Engineer: A lone tryptophan marks one end of the site on our target, a TNase-like domain-containing protein from Verrucomicrobiae.

The target sequence is: MKVADGDTVTLLVEKKSYRVRLQGIDAPEAQQPFGQAAKKALSEKVFGHRVTVRWDEKDRYGRLLGQIYLGEVWVNQLMVQDGYAWHYTYYSKDSRLARSQQLAREASRGLWAREQAIAPWDWRRGKRPLLEDSLEASRIAQIVYVTPKGEKFHRQDCHHLGTKGKPEALASVRNRGLTPCKRCHPKEDP

The starting 66-residue minibinder is: MPFEFDGHPPLVAVALERDGPRDLTAFAVRLRPDPDAPPRSEEELYRFAMRLAAPRDPEVRRLAAR

The predicted pose of the binder on its target:
Amino acid sequence: MKVADGDTVTLLVEKKSYRVRLQGIDAPEAQQPFGQAAKKALSEKVFGHRVTVRWDEKDRYGRLLGQIYLGEVWVNQLMVQDGYAWHYTYYSKDSRLARSQQLAREASRGLWAREQAIAPWDWRRGKRPLLEDSLEASRIAQIVYVTPKGEKFHRQDCHHLGTKGKPEALASVRNRGLTPCKRCHPKEDP
Amino acid sequence: MPFEFDGHPPLVAVALERDGPRDLTAFAVRLRPDPDAPPRSEEELYRFAMRLAAPRDPEVRRLAAR
Repeated sequence: MKVADGDTVTLLVEKKSYRVRLQGIDAPEAQQPFGQAAKKALSEKVFGHRVTVRWDEKDRYGRLLGQIYLGEVWVNQLMVQDGYAWHYTYYSKDSRLARSQQLAREASRGLWAREQAIAPWDWRRGKRPLLEDSLEASRIAQIVYVTPKGEKFHRQDCHHLGTKGKPEALASVRNRGLTPCKRCHPKEDP
Repeated sequence: MPFEFDGHPPLVAVALERDGPRDLTAFAVRLRPDPDAPPRSEEELYRFAMRLAAPRDPEVRRLAAR
């Protein structure tokens, strides 16, 4: 069984490969915070062990929608209980997964240790945390205007800029310690 | 690697026994293909995984010996 991310593994059966999607849960994406940790956690739970793989149906991409058991331990649930995956409520009403998520949140386990946990389905739609780095990235392409001796940065149409203003990247002028003009209120974000 | 199973090292489960139409016993191994000689097919991947698992599981050894 190959672990592709924290909720999908590869199953080899008689020289054929299948992807098994752990039913009822959704792990962070590979590039999402905790994505690599979720992948590692699933690997560590099953590596070197005999497991039971059960599935009921396939999705439209041909993945087996299933469960993994280590003895009597339902690994799908354990991933949620330890804070490495979400209960996928759009596709599952399993009360055991719901309670496991609640307990993991209350205990601040894994991905719940931070205040800004983003569900993988929201991440896939482009949701990102509101961080200084995210705000700084949106400023990288912004152009502001400065004068040769000025300690402020301005909008292009600022009356205090005159005709001697030069365009510079917002990130560059902030790194030099320039501050926004209090008259034109140049914006750092939309 | 050109023929990779997402992540490194990849973890692969090799089916040992069919317990029902949709119910399998499998052994989980960590598959780390040689970058100079990666598996070229699913059959090569399966044989490689069986070879890696055989020292760790008597049932794999029995299947590999057939």

Analyst: Every structure and binding outcome here is computed, not measured. That tryptophan is the target's Trp55. The binder's second strand pairs with the target backbone from Gly48 to Trp55, its first strand pairs with target Thr10 and Leu12, and its first helix meets target residues 14 to 17.

Engineer: Imagine a binder mutant with leucine 11 to valine, valine 12 to asparagine, leucine 16 to lysine and glutamate 43 to aspartate. How does its affinity compare?

Analyst: Far lower, by prediction, so the start remains the baseline. There, binder Leu11, Val12 and Leu16 rest against target Val46, Leu12 and Arg50 respectively, and Glu43 forms a salt bridge with target Lys15. The mutant has no reliable placement, perhaps because its first strand loses hydrophobic surface.

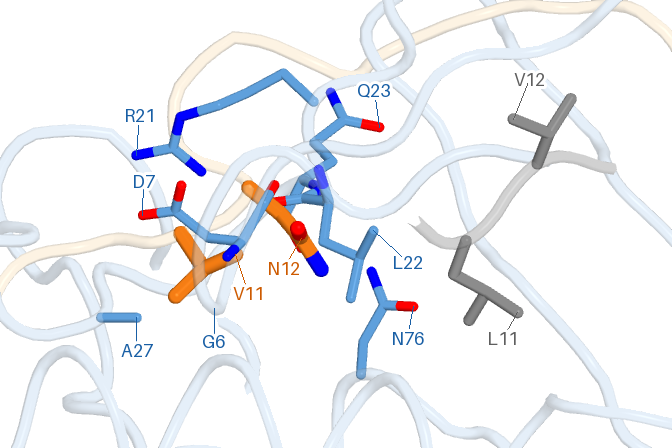
Leucine 11 to valine and valine 12 to asparagine are overlaid on the baseline pose, with old side chains gray, new ones orange and target residues, including Arg21 and Leu22, blue. Each close-up shows one of several predicted models, with close polar atoms joined by dashes; the text follows the consensus of the predictions, so the two can differ.

Engineer: Which way do phenylalanine 5 to valine, alanine 13 to glycine, leucine 24 to methionine and arginine 47 to isoleucine push binding?

Analyst: Downward, in the model. Binder Met24 keeps leucine's contacts and adds target Val13, and Gly13 keeps its backbone hydrogen bonds. However, the first strand loses packing against target Leu12, Val46 and Arg50. Flexible glycine may loosen that strand.

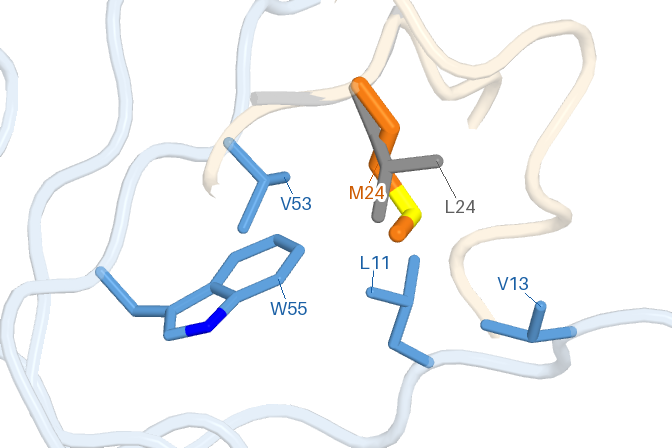
Leucine 24 to methionine is shown with target Leu11, Val13, Val53 and Trp55.

Engineer: Are alanine 15 to tyrosine, alanine 28 to asparagine, glutamate 42 to tyrosine and tyrosine 46 to aspartate bad news?

Analyst: Yes, very bad for predicted binding, and no dependable pose emerges. Both alanines sit where the backbones pair, so larger side chains may crowd the seam. The helix also gives up the glutamate that hydrogen-bonds to target Ser17 and the tyrosine lying against target Glu14.

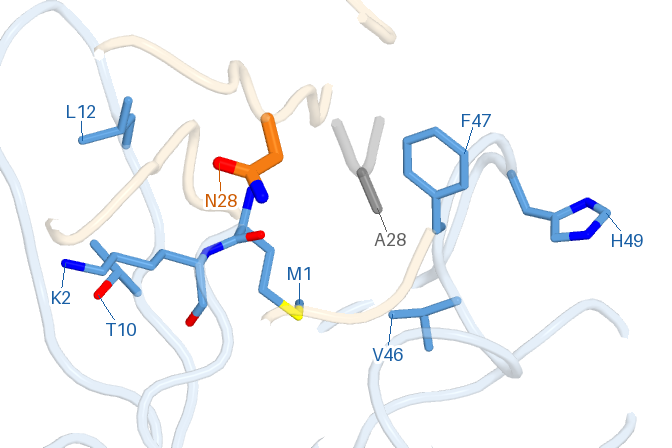
Alanine 28 to asparagine is overlaid on the baseline pose with target Val46, Phe47 and His49.

Engineer: Would you keep or drop proline 21 to alanine, arginine 22 to serine, leucine 24 to aspartate and glutamate 42 to alanine?

Analyst: Drop them; modelled binding suffers greatly. Binder Leu24 normally nestles against target Leu11 and Trp55, where burying a charge is probably costly, and Arg22 lies along target Trp55 and Asp56. The mutant's own contacts are too uncertain to read.

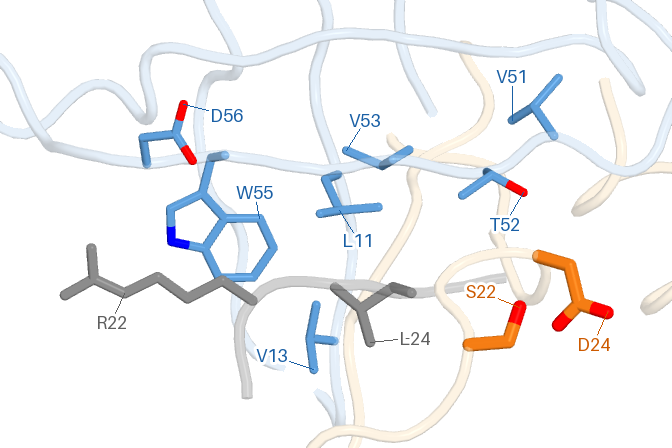
Leucine 24 to aspartate and arginine 22 to serine are overlaid on the baseline pose with target Leu11, Trp55 and Asp56.

Engineer: Do histidine 8 to glutamate, leucine 16 to valine, aspartate 23 to glutamate and alanine 37 to glycine make the association less stable?

Analyst: No, it is predicted to be more stable, and this becomes the baseline. Binder Glu23 keeps the salt bridge to target Arg54 and also reaches Thr52. Binder Glu8 settles against target Lys39 and Lys40, where histidine only grazes Lys39. Longer reach and complementary charge may outweigh Val16's fainter contact with target Arg50.

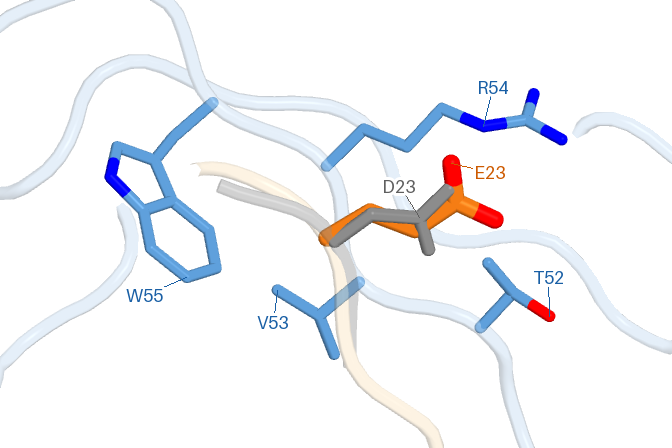
Aspartate 23 to glutamate is shown with target Thr52 and Arg54.

Engineer: Picture that baseline with glutamate 8 to serine, glutamate 23 to proline, leucine 24 to tyrosine and valine 29 to serine. How does affinity compare?

Analyst: Expected affinity is much lower, with no trustworthy pose. The acids facing target Lys39 and Arg54 disappear, proline may distort the second strand, and tyrosine may be too bulky beside target Trp55.

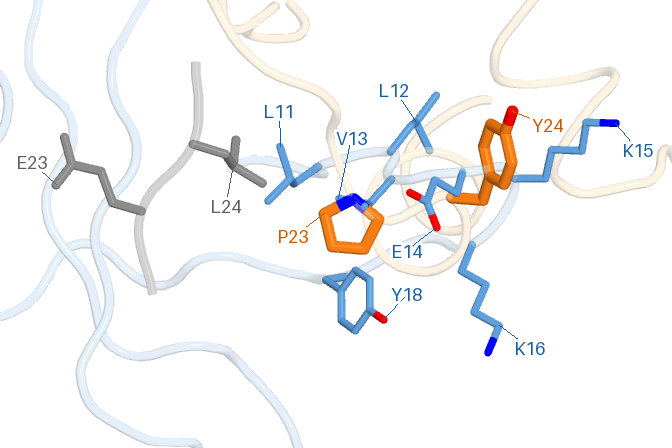
Leucine 24 to tyrosine and glutamate 23 to proline are overlaid on the baseline pose with target Leu11, Val13 and Tyr18.

Engineer: Where do arginine 22 to asparagine, leucine 24 to valine, leucine 45 to isoleucine and arginine 56 to valine send binding?

Analyst: The prediction moves down. Binder Val24 and Ile45 retain their partners. Asn22 hydrogen-bonds to target Trp55 but leaves Asp56, Val56 loses a light touch on target Phe47, and Glu8 leaves both target lysines. Those peripheral losses may add up.

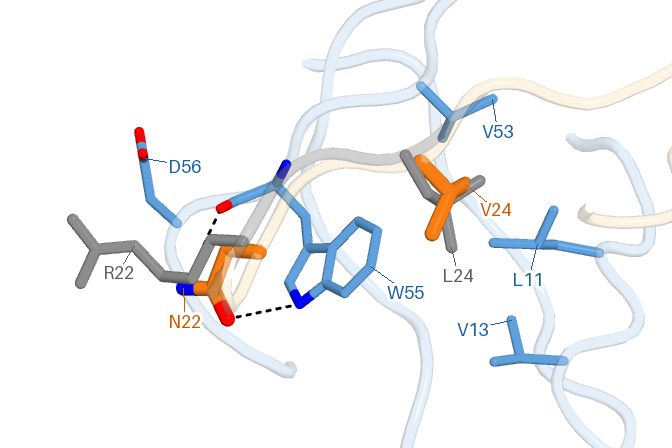
Leucine 24 to valine and arginine 22 to asparagine are shown with target Val53, Trp55 and Asp56.

Engineer: Is a mutant with glutamate 8 to serine, alanine 15 to valine, glutamate 23 to proline and arginine 30 to leucine bad news?

Analyst: Yes, computed binding falls sharply. Binder Val15 adds packing against target Leu11 and Leu12, but Pro23 cannot form the salt bridge to target Arg54. Its neighbours lose a backbone bond to target Trp55 and packing against target Leu11, suggesting that proline disturbs the strand.

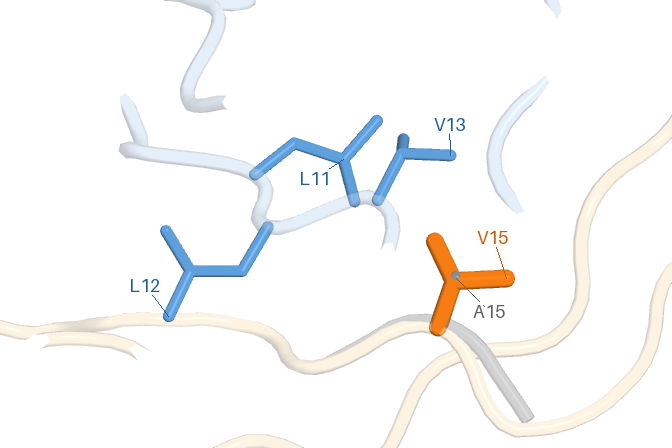
Alanine 15 to valine is shown with target Leu11, Leu12 and Val13.

Engineer: Keep or drop leucine 24 to isoleucine, alanine 26 to leucine, glutamate 42 to tryptophan and leucine 45 to valine?

Analyst: Drop them; predicted binding is far weaker and the placement unresolved. Binder Ala26 pairs with the backbone of target Val51, where leucine may not fit, and tryptophan is unlikely to reproduce glutamate's bonds to target Ser17.

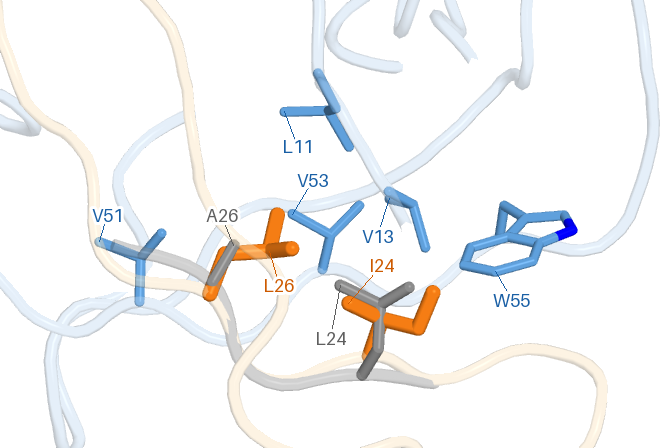
Leucine 24 to isoleucine and alanine 26 to leucine are overlaid on the baseline pose with target Val51, Val53 and Trp55.

Engineer: Do proline 2 to alanine, proline 10 to leucine, leucine 52 to valine and glutamate 59 to alanine destabilize the complex?

Analyst: No, the modelled association is more stable, and all four carry forward. None makes a firm target contact before or after, so direct contacts don't explain it. Binder Leu11 trades target Phe47 for Leu42, possibly because removing the neighbouring proline relaxes the first strand.

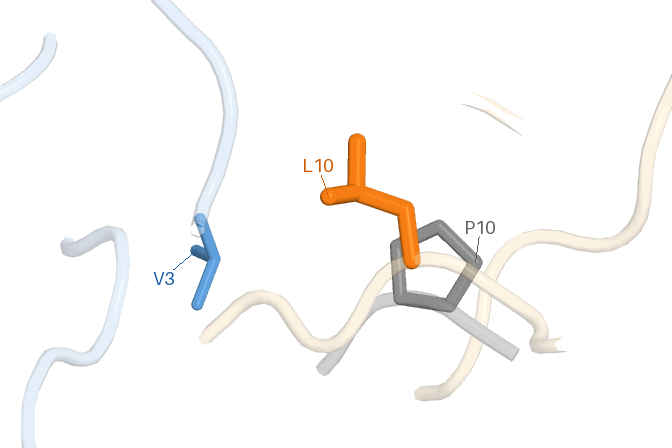
Proline 10 to leucine is shown with target Val3.

Engineer: Suppose we add leucine 24 to valine, arginine 30 to threonine, leucine 31 to valine and methionine 50 to leucine. How does affinity compare?

Analyst: Predicted affinity is higher, making this the baseline. Binder Val24 preserves leucine's contacts, Thr30 stays on target Phe47 while giving up a salt bridge to target Glu44, and the other two make no steady contact. The first strand gains a backbone bond and packing at target Thr10, which may help. Val24 also appears in a losing mutant, so it cannot simply take the credit.

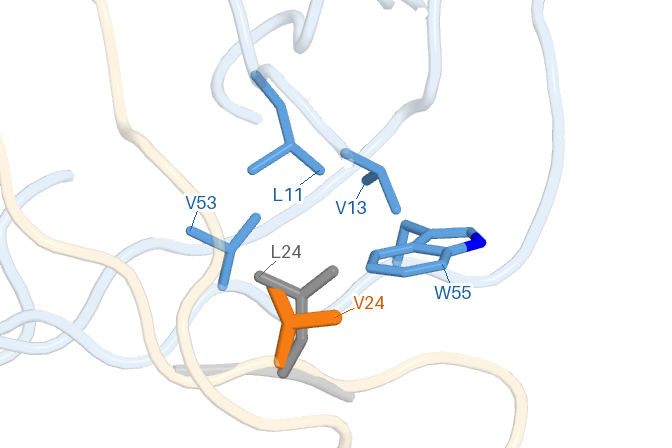
Leucine 24 to valine is shown with target Leu11, Val53 and Trp55.

Engineer: In which direction do arginine 22 to tyrosine, valine 24 to tyrosine, alanine 26 to tyrosine and phenylalanine 27 to asparagine push binding?

Analyst: Steeply downward in the prediction, leaving no credible pose. Three large rings probably crowd the paired strands, and asparagine removes the ring covering target Gly48, His49 and Arg50.

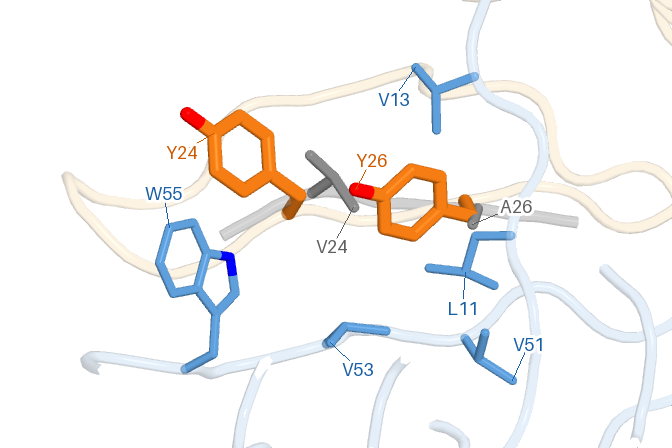
Alanine 26 to tyrosine and valine 24 to tyrosine are shown with target Leu11, Val51 and Trp55.

Engineer: Do aspartate 6 to asparagine, valine 24 to alanine, phenylalanine 27 to glutamate and glutamate 43 to aspartate spell trouble?

Analyst: Yes, expected binding is much weaker. Binder Ala24 no longer packs against target Leu11 or Val53, and Glu27 only skims the patch phenylalanine covers. Asp43 keeps the salt bridge to target Lys15, so lost packing seems the likelier cause.

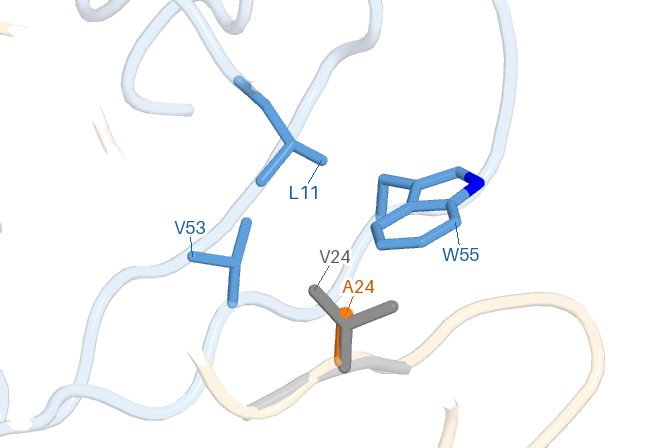
Valine 24 to alanine is shown with target Leu11, Val53 and Trp55.

Engineer: Would you keep glutamate 4 to aspartate, aspartate 6 to threonine, alanine 26 to valine and aspartate 57 to serine?

Analyst: No, computed binding suffers badly. Binder Val26 gains packing against target Val51 and Val53, but Val24 loses its own against Val53, perhaps wedged away. Position 4's backbone bond to target Met1 and position 57's salt bridge to target Arg50 also vanish.

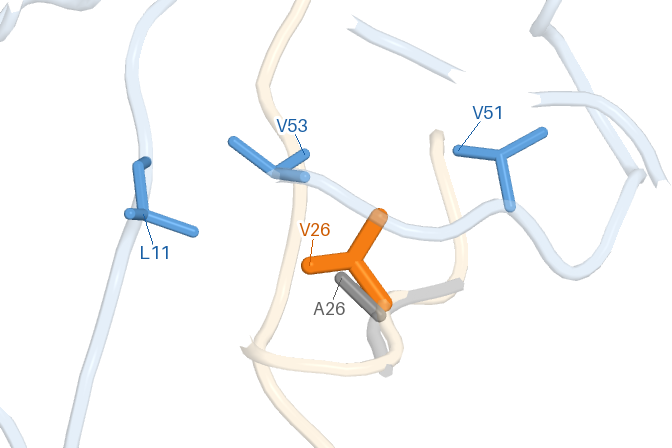
Alanine 26 to valine is shown with target Leu11, Val51 and Val53.

Engineer: Is the association less stable with alanine 26 to histidine, phenylalanine 27 to leucine, alanine 28 to serine and glutamate 42 to tyrosine?

Analyst: Yes, far less stable in the model, with no settled pose. Histidine may crowd target Val51, serine may suit target Val46 less than alanine does, and the glutamate bonding to target Ser17 is gone.

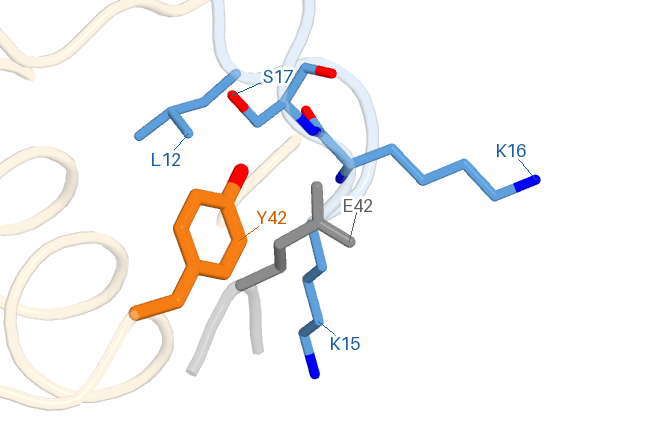
Glutamate 42 to tyrosine is shown with target Lys15, Lys16 and Ser17.

Engineer: Which design comes out best?

Analyst: The baseline combining the three retained sets of swaps, which has a confidently modelled interface and far better predicted binding than the start: MAFEFDGEPLLVAVAVERDGPREVTAFAVTVRPDPDGPPRSEEELYRFALRVAAPRDPAVRRLAAR

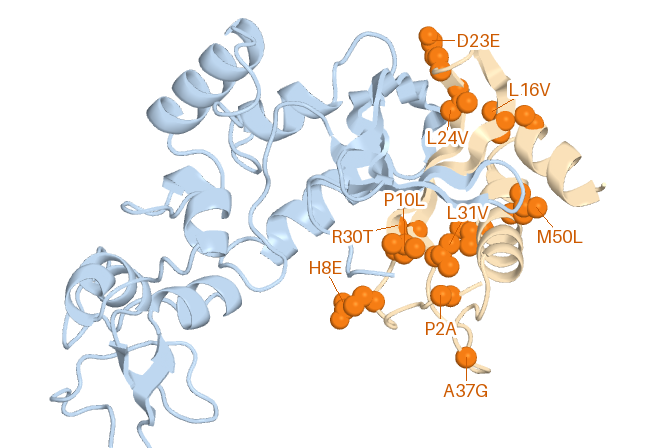
The whole final complex shows the target in pale blue, the binder in pale orange and side chains that differ from the start as orange spheres.

Engineer: What does this target want from a binder?

Analyst: The swaps come in groups, so individual preferences are inferences. The predictions favor two binder strands paired with the target's backbone. The first carries hydrophobic side chains at 11 and 12 and alanines at 13 and 15. The second carries glutamate at 23 for target Arg54, valine or leucine at 24 beside target Trp55, phenylalanine at 27, and small alanines at 26 and 28. Around them, binder Glu42 bonds to target Ser17, and acids at 43 and 57 meet target Lys15 and Arg50. The predictions disfavor proline at 23, a charged, aromatic or tiny side chain at 24, anything larger than alanine at 26, and the loss of binder Phe27 or Glu42.